Student: What surface does this antibody Fv cover?

Tutor: A mostly helical face of an ArsR family transcription regulator from Halobacteria, mixing charged side chains with nonpolar patches. Every structure and binding change here is computed rather than measured.

Student: The target sequence is: MSEDPALGDILDLLSDEYARDILAATSTKPMSAQELADECEMSKPTVYRRVERLQAYGLLDEQTEIRTSNNHYSVYTATLSEFSVALDDGSFEASLTRTDDESFPGEGESDTADRFKRMWEDL

The starting design is: VH: QVQLQQWGAGLLKPSETLSLTCAVYGGPVIGYSASWIRQPPGKGLEWIGEIFEDESTDYNPSLKSRVTMSVDTSKNQFSLKVSSVTAADTAVYFCARISLSSLGEEVWGKGTTVTVSS VL: QSVLTQPPSASGTPGQRVSISCSGSSSDIRLLEVWWYQQLPGTAPKLLIFFFSLRPSGVPDRFSGSKSGTSASLAISGLRSEDEADYYCAAELSDDNPYVFGTGTKVTVL

Co-folded model of the target and the binder:
Amino acid sequence: MSEDPALGDILDLLSDEYARDILAATSTKPMSAQELADECEMSKPTVYRRVERLQAYGLLDEQTEIRTSNNHYSVYTATLSEFSVALDDGSFEASLTRTDDESFPGEGESDTADRFKRMWEDL
Amino acid sequence: QVQLQQWGAGLLKPSETLSLTCAVYGGPVIGYSASWIRQPPGKGLEWIGEIFEDESTDYNPSLKSRVTMSVDTSKNQFSLKVSSVTAADTAVYFCARISLSSLGEEVWGKGTTVTVSS
Amino acid sequence: QSVLTQPPSASGTPGQRVSISCSGSSSDIRLLEVWWYQQLPGTAPKLLIFFFSLRPSGVPDRFSGSKSGTSASLAISGLRSEDEADYYCAAELSDDNPYVFGTGTKVTVL
């Protein structure tokens, strides 16, 4: 069911300035659609369309906030940490690294093949 | 199972306002958007617009000046109005509820036939 | 008034593969997002593919979508008589058309 997106699809998505702006903004703090529209200077329908696609590729998480009134809203957090592409033996190899979420910060994750072999297991 | 039930005027005269309602049963409107699509007899589909849960809207540019959409969360309903109708507005009108978080989840109504007489 | 063009018809025999293209009216117009719908006679459209190639739950994997250059394609493998229907692409276009349906393709199973 859950398969890594094709390389071309990720590249097409990341070529979209709106999608990159949303990822960048939500990498620093959770943000609502209204906050994204204001900060990234785009309409709310545009925000909704891009967040839906980013979620479909597993690059953005959504948390639903519940209010004491009858209002609900969502906040979005980027889960993309690194996208890398290598050319190896005549084919492109791609990988995604998702944030462990800051919730589990320190760890010296920088070595031992862990980083590049782990991508799919964070799914 | 979520189901959409549609209703509204079926026969209109030129210059009148088309008004359609789409009610959601077995599920919410919060967390979803609604899209309206029409299909003239024997022809293809035409997107009319989409309304999101915060009432922000996006309309087909060719219809934008005549179209208004709304959502009534207390009645669990979406509504469409098209002003100043002509014979070109004769079509089957569909509503669809689209999940904002569940990939590819859409539920469509069965359509409402609207005829604009001459 | 951008138009998404599809062939008006396509046909095949049971078991064959049928492909339907979907392209903008100008090479300058990109398809930013693509959906595919099936419409059986007398019914509402049903979503088969979203975001170029993803299938909703319950849609068989013999339906597949792809992107090719500045166009998109729906393929139906293992064609069955119940696949006889009209098929529409829809897309967000790079010229600020947020959602446009294609002209439609009637698939006939011979």

Numbering is sequential along each chain, and residues without VH or VL are the target's. True or false: VH Leu100→Phe + VH Leu103→Ile is predicted to favor binding over the start.

Tutor: False; predicted binding is unaffected. In CDR-H3, VH Phe100 settles against Tyr48, and VH Ile103 keeps Ala56 while reaching Gln55. However, VH Glu53 approaches the similarly charged Glu62, perhaps offsetting that packing. The start remains the current lead.

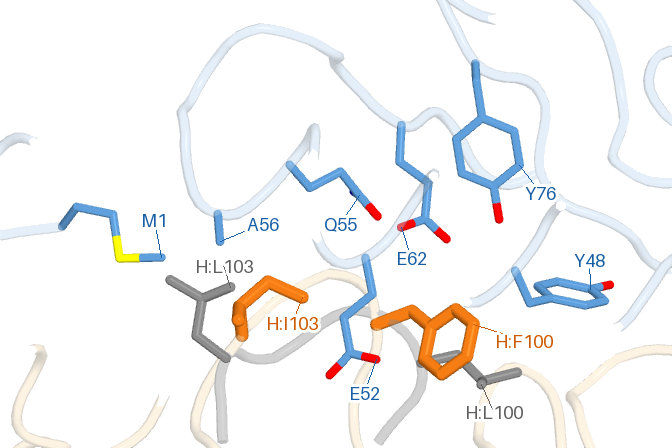
VH Leu100→Phe + VH Leu103→Ile, old side chains gray and new orange, with target Tyr48, Gln55, Ala56 and Glu62 in blue. Dashes in these pictures mark polar contacts in a single prediction; a bond that most other predictions lack is treated as absent in the text.

Student: What's the verdict on VH Phe52→Gly + VL Glu92→Ser?

Tutor: Unfavorable, with much weaker predicted binding. VH Phe52 in CDR-H2 rests on Pro45 and Tyr48, while VL Glu92 in CDR-L3 salt-bridges Arg50. Losing either could matter, but the variant cannot be placed reliably.

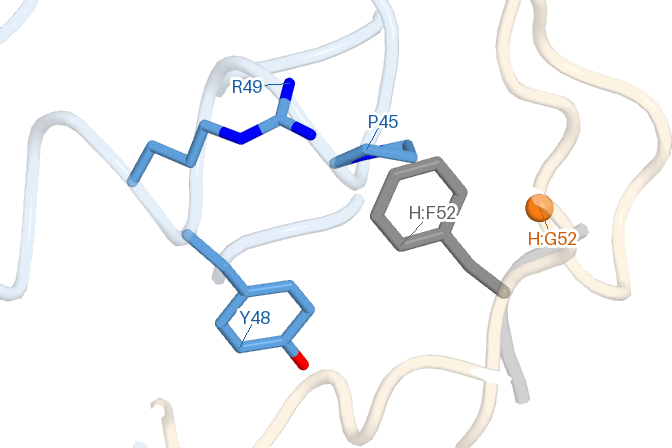
VH Phe52→Gly with target Pro45, Tyr48 and Arg49.

Student: Would VH Phe52→Lys + VL Phe52→Gln be expected to bind less well than the current lead?

Tutor: Yes, far weaker binding is predicted, with an uncertain pose. VL Phe52 in CDR-L2 only grazes Arg53, so I suspect the VH change, which trades aromatic packing for positive charge near Arg49.

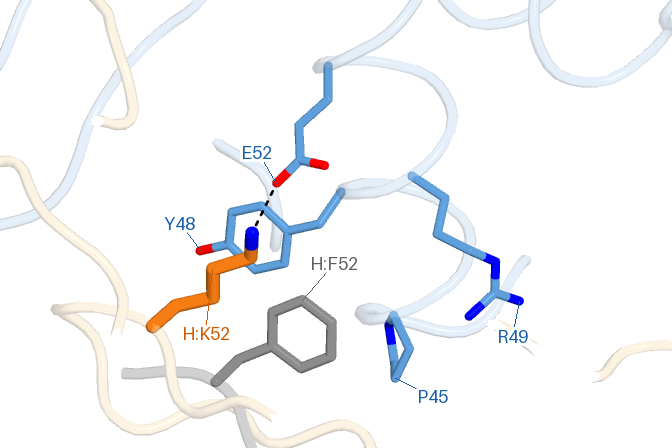
VH Phe52→Lys with target Pro45, Tyr48, Arg49 and Glu52.

Student: True or false: VL Phe51→Lys + VL Pro98→Tyr is expected to favor binding.

Tutor: False; it is predicted to disfavor binding strongly. VL Phe51 in CDR-L2 covers Glu52, Arg53 and Ala56, and VL Pro98 in CDR-L3 brushes Arg49. Lysine might repel Arg53, or tyrosine crowd the interface, but no dependable structure emerges.

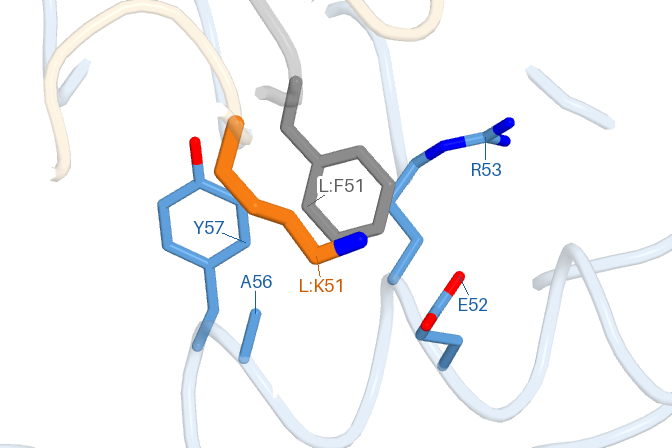
VL Phe51→Lys with target Glu52, Arg53, Ala56 and Tyr57.

Student: What's the verdict on VH Asp58→Pro + VH Ser99→Thr?

Tutor: Unfavorable, with weaker predicted binding and unresolved geometry. VH Asp58 in CDR-H2 lies against Pro45 and pairs with Arg49, a salt bridge proline cannot make. That seems likelier to matter than VH Ser99 in CDR-H3, which hardly reaches Glu52.

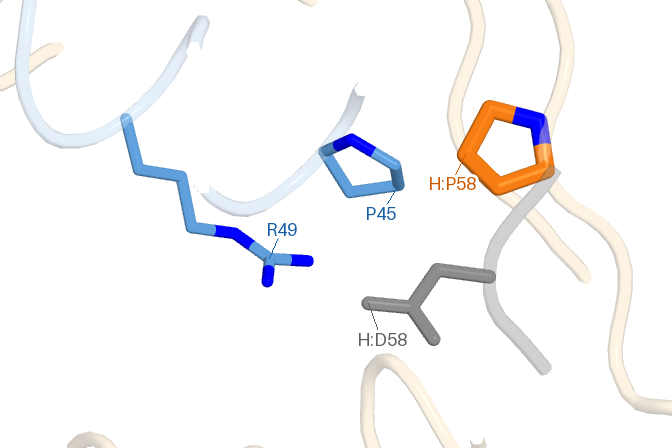
VH Asp58→Pro with target Pro45 and Arg49.

Student: Would weaker binding be predicted for VH Glu50→Trp + VH Ser56→Leu?

Tutor: Yes, much weaker binding is expected. In CDR-H2, VH Glu50 bridges to Arg49, and VH Ser56 fits against Lys44 and Pro45. The bulkier replacements may not fit, though the pose is too doubtful to tell.

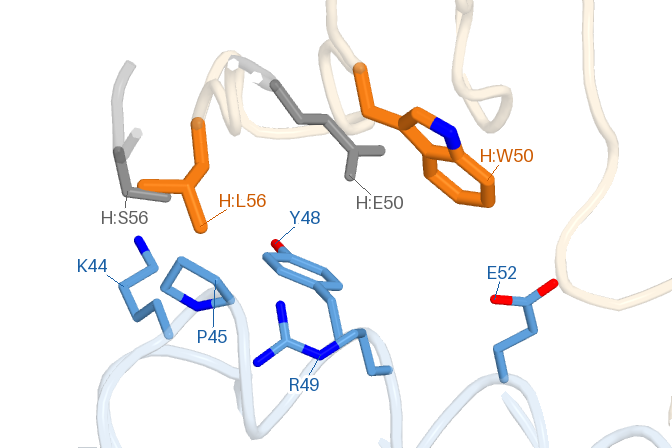
VH Glu50→Trp + VH Ser56→Leu with target Lys44, Pro45 and Arg49.

Student: True or false: VH Glu50→Asp + VL Phe51→Asn is predicted to favor binding.

Tutor: False; modelled binding stays about level. The shorter VH Asp50 loses Arg49, while VL Asn51 sits against Ala56 and Tyr57. New packing of VH Leu100 on Tyr48 and VL Tyr99 on Arg49 may compensate. Neither original side chain looks indispensable.

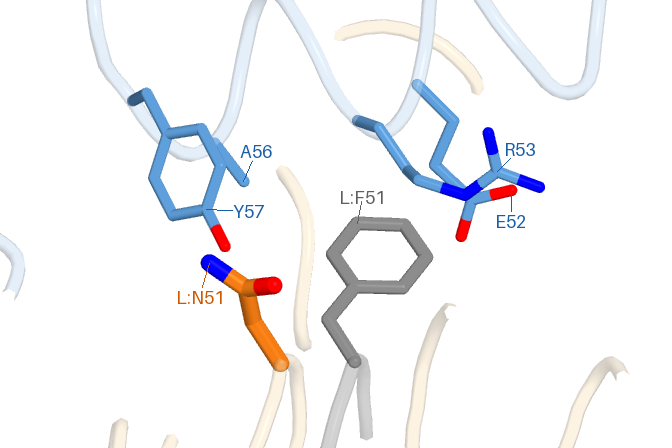
VL Phe51→Asn with target Glu52, Arg53, Ala56 and Tyr57.

Student: What's the verdict on VH Asp58→Met + VL Phe51→His?

Tutor: Unfavorable: predicted binding falls sharply, with no trustworthy pose. Methionine forfeits the Arg49 salt bridge, and histidine alters the ring over Glu52, Arg53 and Ala56. Since asparagine is tolerated there, the lost acid is my main suspect.

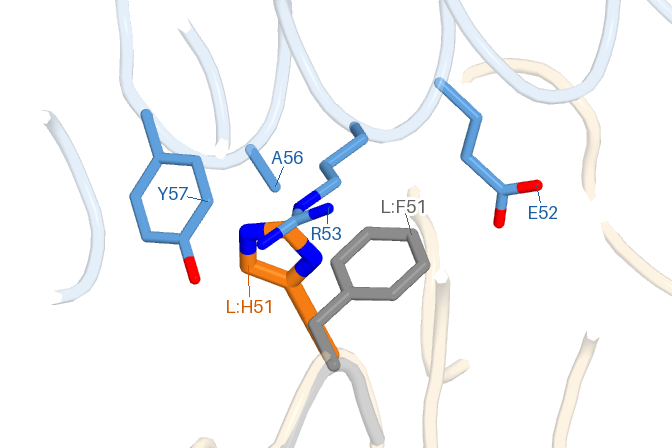
VL Phe51→His, laid onto the earlier design's pose, with target Glu52, Arg53, Ala56 and Tyr57.

Student: Would VH Glu53→Pro + VH Leu103→Pro be expected to bind less well than the current lead, still the starting design?

Tutor: No; far better binding is predicted. VH Glu53 in CDR-H2 has no stable partner, whereas proline lies against Tyr48. VH Pro103 meets Glu52 instead of Ala56. VH Leu100 also gains Tyr48 and Glu52, and VL Trp35 reaches Glu52. Proline restricts the backbone and may hold these loops in shapes that suit the helix, though neither substitution is isolated. This becomes the current lead.

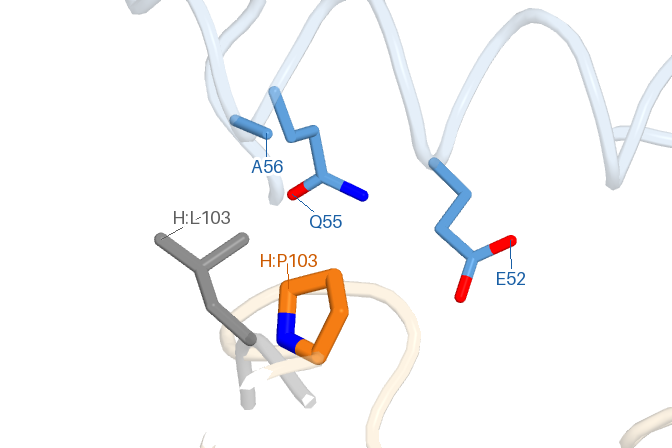
VH Leu103→Pro with target Glu52, Gln55 and Ala56.

Student: True or false: VH Thr57→Ser + VL Arg30→Tyr is expected to favor binding.

Tutor: False; predicted binding is essentially unaffected. Either residue at VH 57 in CDR-H2 skims Pro45, and VL 30 in CDR-L1 loses only a marginal contact with Asp12. Both seem peripheral, and neither substitution is kept.

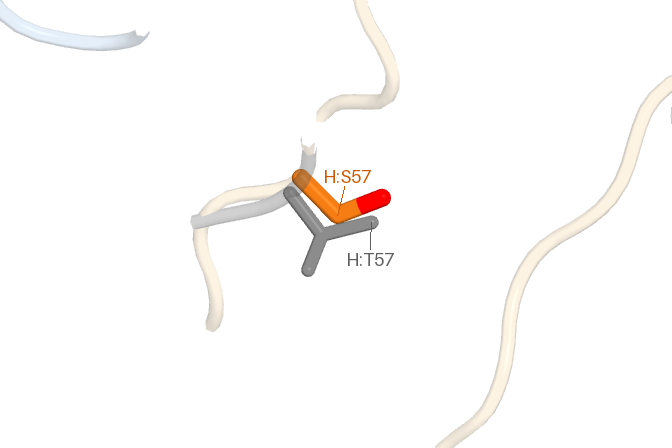
VH Thr57→Ser, with no target residue close enough to draw.

Student: What's the verdict on VL Glu33→Ala + VL Phe52→Asn?

Tutor: Favorable: predicted binding improves. VL Glu33 in CDR-L1 pairs with Arg53 in the starting design, but in the current lead it sits near Glu52, so alanine plausibly relieves repulsion. VL Asn52 replaces a glancing Arg53 contact with a hydrogen bond to Asp9. Elsewhere, VH Pro103 adds Gln55 and Ala56, and VL Phe51 gains a backbone hydrogen bond with Tyr57, although VL Trp35 leaves Glu52. Either substitution could be responsible; both carry forward.

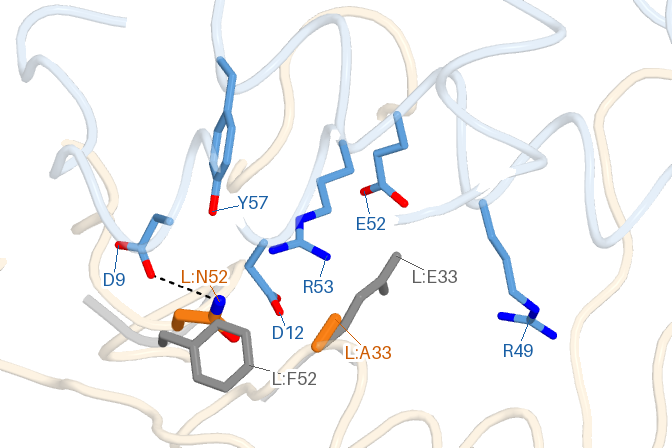
VL Glu33→Ala + VL Phe52→Asn with target Asp9, Glu52 and Arg53.

Student: Would weaker binding be predicted for VH Ala34→Leu + VL Ile29→Thr?

Tutor: No, comparable binding is expected. Neither position, in CDR-H1 and CDR-L1 respectively, steadily touches the target before or after. VL Asp95 gains a salt bridge to Arg50 without evident benefit, and the current lead stands.

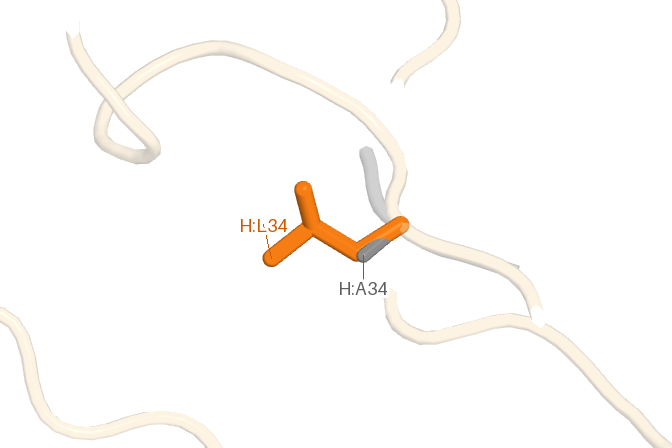
VH Ala34→Leu, with no target residue near enough to show.

Student: True or false: VL Leu32→Phe + VL Ser53→Asp is predicted to favor binding.

Tutor: False; it is expected to disfavor binding. VL Phe32 in CDR-L1 keeps the backbone hydrogen bond to Arg53 and adds packing against Asp16, Arg50 and Arg53. But in CDR-L2, VL Ser53's hydrogen bond to Asp9 gives way to two neighboring acids, the likely cost. VL Phe51 also loses Tyr57. The pair is dropped.

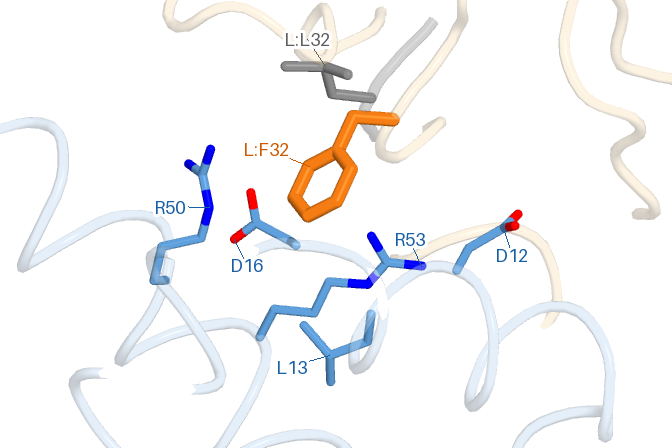
VL Leu32→Phe with target Asp16, Arg50 and Arg53.

Student: What's the verdict on VL Glu92→Leu + VL Asp96→Glu?

Tutor: Unfavorable, with weaker predicted binding. VL Leu92 leans on Arg49 but cannot replace the salt bridge to Arg50. VL 96, also in CDR-L3, has no lasting contact either way, so the lost bridge probably explains this trial.

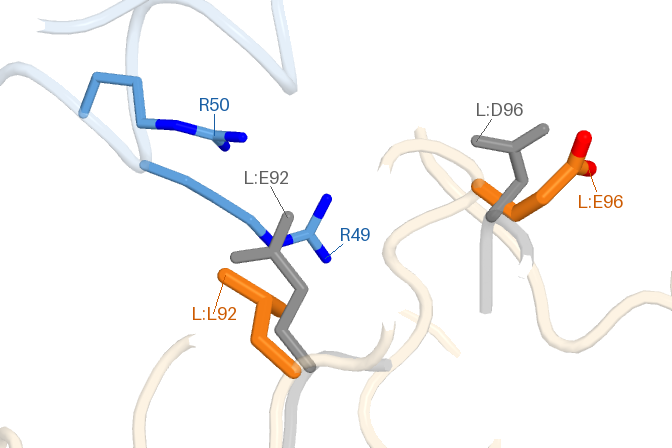
VL Glu92→Leu + VL Asp96→Glu with target Arg49 and Arg50.

Student: Which design ranks highest overall?

Tutor: The one carrying VH Glu53→Pro + VH Leu103→Pro + VL Glu33→Ala + VL Phe52→Asn, predicted to bind far better than the start, with a confidently modelled interface: VH: QVQLQQWGAGLLKPSETLSLTCAVYGGPVIGYSASWIRQPPGKGLEWIGEIFPDESTDYNPSLKSRVTMSVDTSKNQFSLKVSSVTAADTAVYFCARISLSSPGEEVWGKGTTVTVSS VL: QSVLTQPPSASGTPGQRVSISCSGSSSDIRLLAVWWYQQLPGTAPKLLIFFNSLRPSGVPDRFSGSKSGTSASLAISGLRSEDEADYYCAAELSDDNPYVFGTGTKVTVL

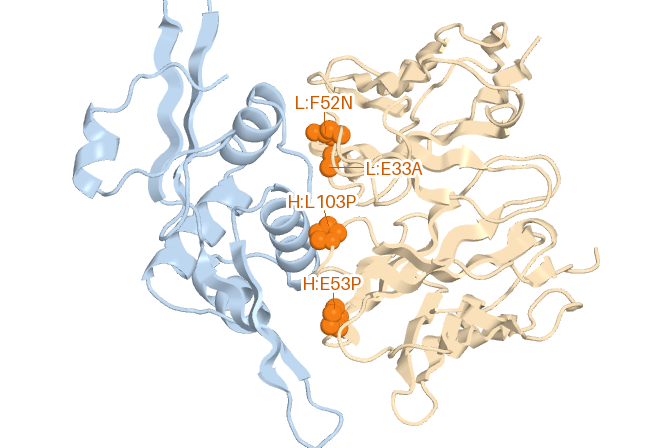
The final complex, target pale blue and binder pale orange, with side chains that differ from the start as orange spheres.

Student: What does this target want from a binder?

Tutor: The predictions favor acids facing its basic residues: VH Asp54 at Lys44, VH Asp58 at Arg49 and VL Glu92 at Arg50. They favor nonpolar packing along the helix, with VH Phe52, VH Pro53 and VH Leu100 around Tyr48, and VH Pro103 and VL Phe51 around Ala56, though VL 51 can accept asparagine. Asp9 suits neutral hydrogen-bonding partners, VL Asn52 and VL Ser53.

Because the substitutions come in pairs, individual roles remain inferences. Still, the predictions argue against placing acids beside Asp9 or Glu52, removing the VH Phe52 ring or the acids at VH 58 and VL 92, and enlarging VH 50 and VH 56 together.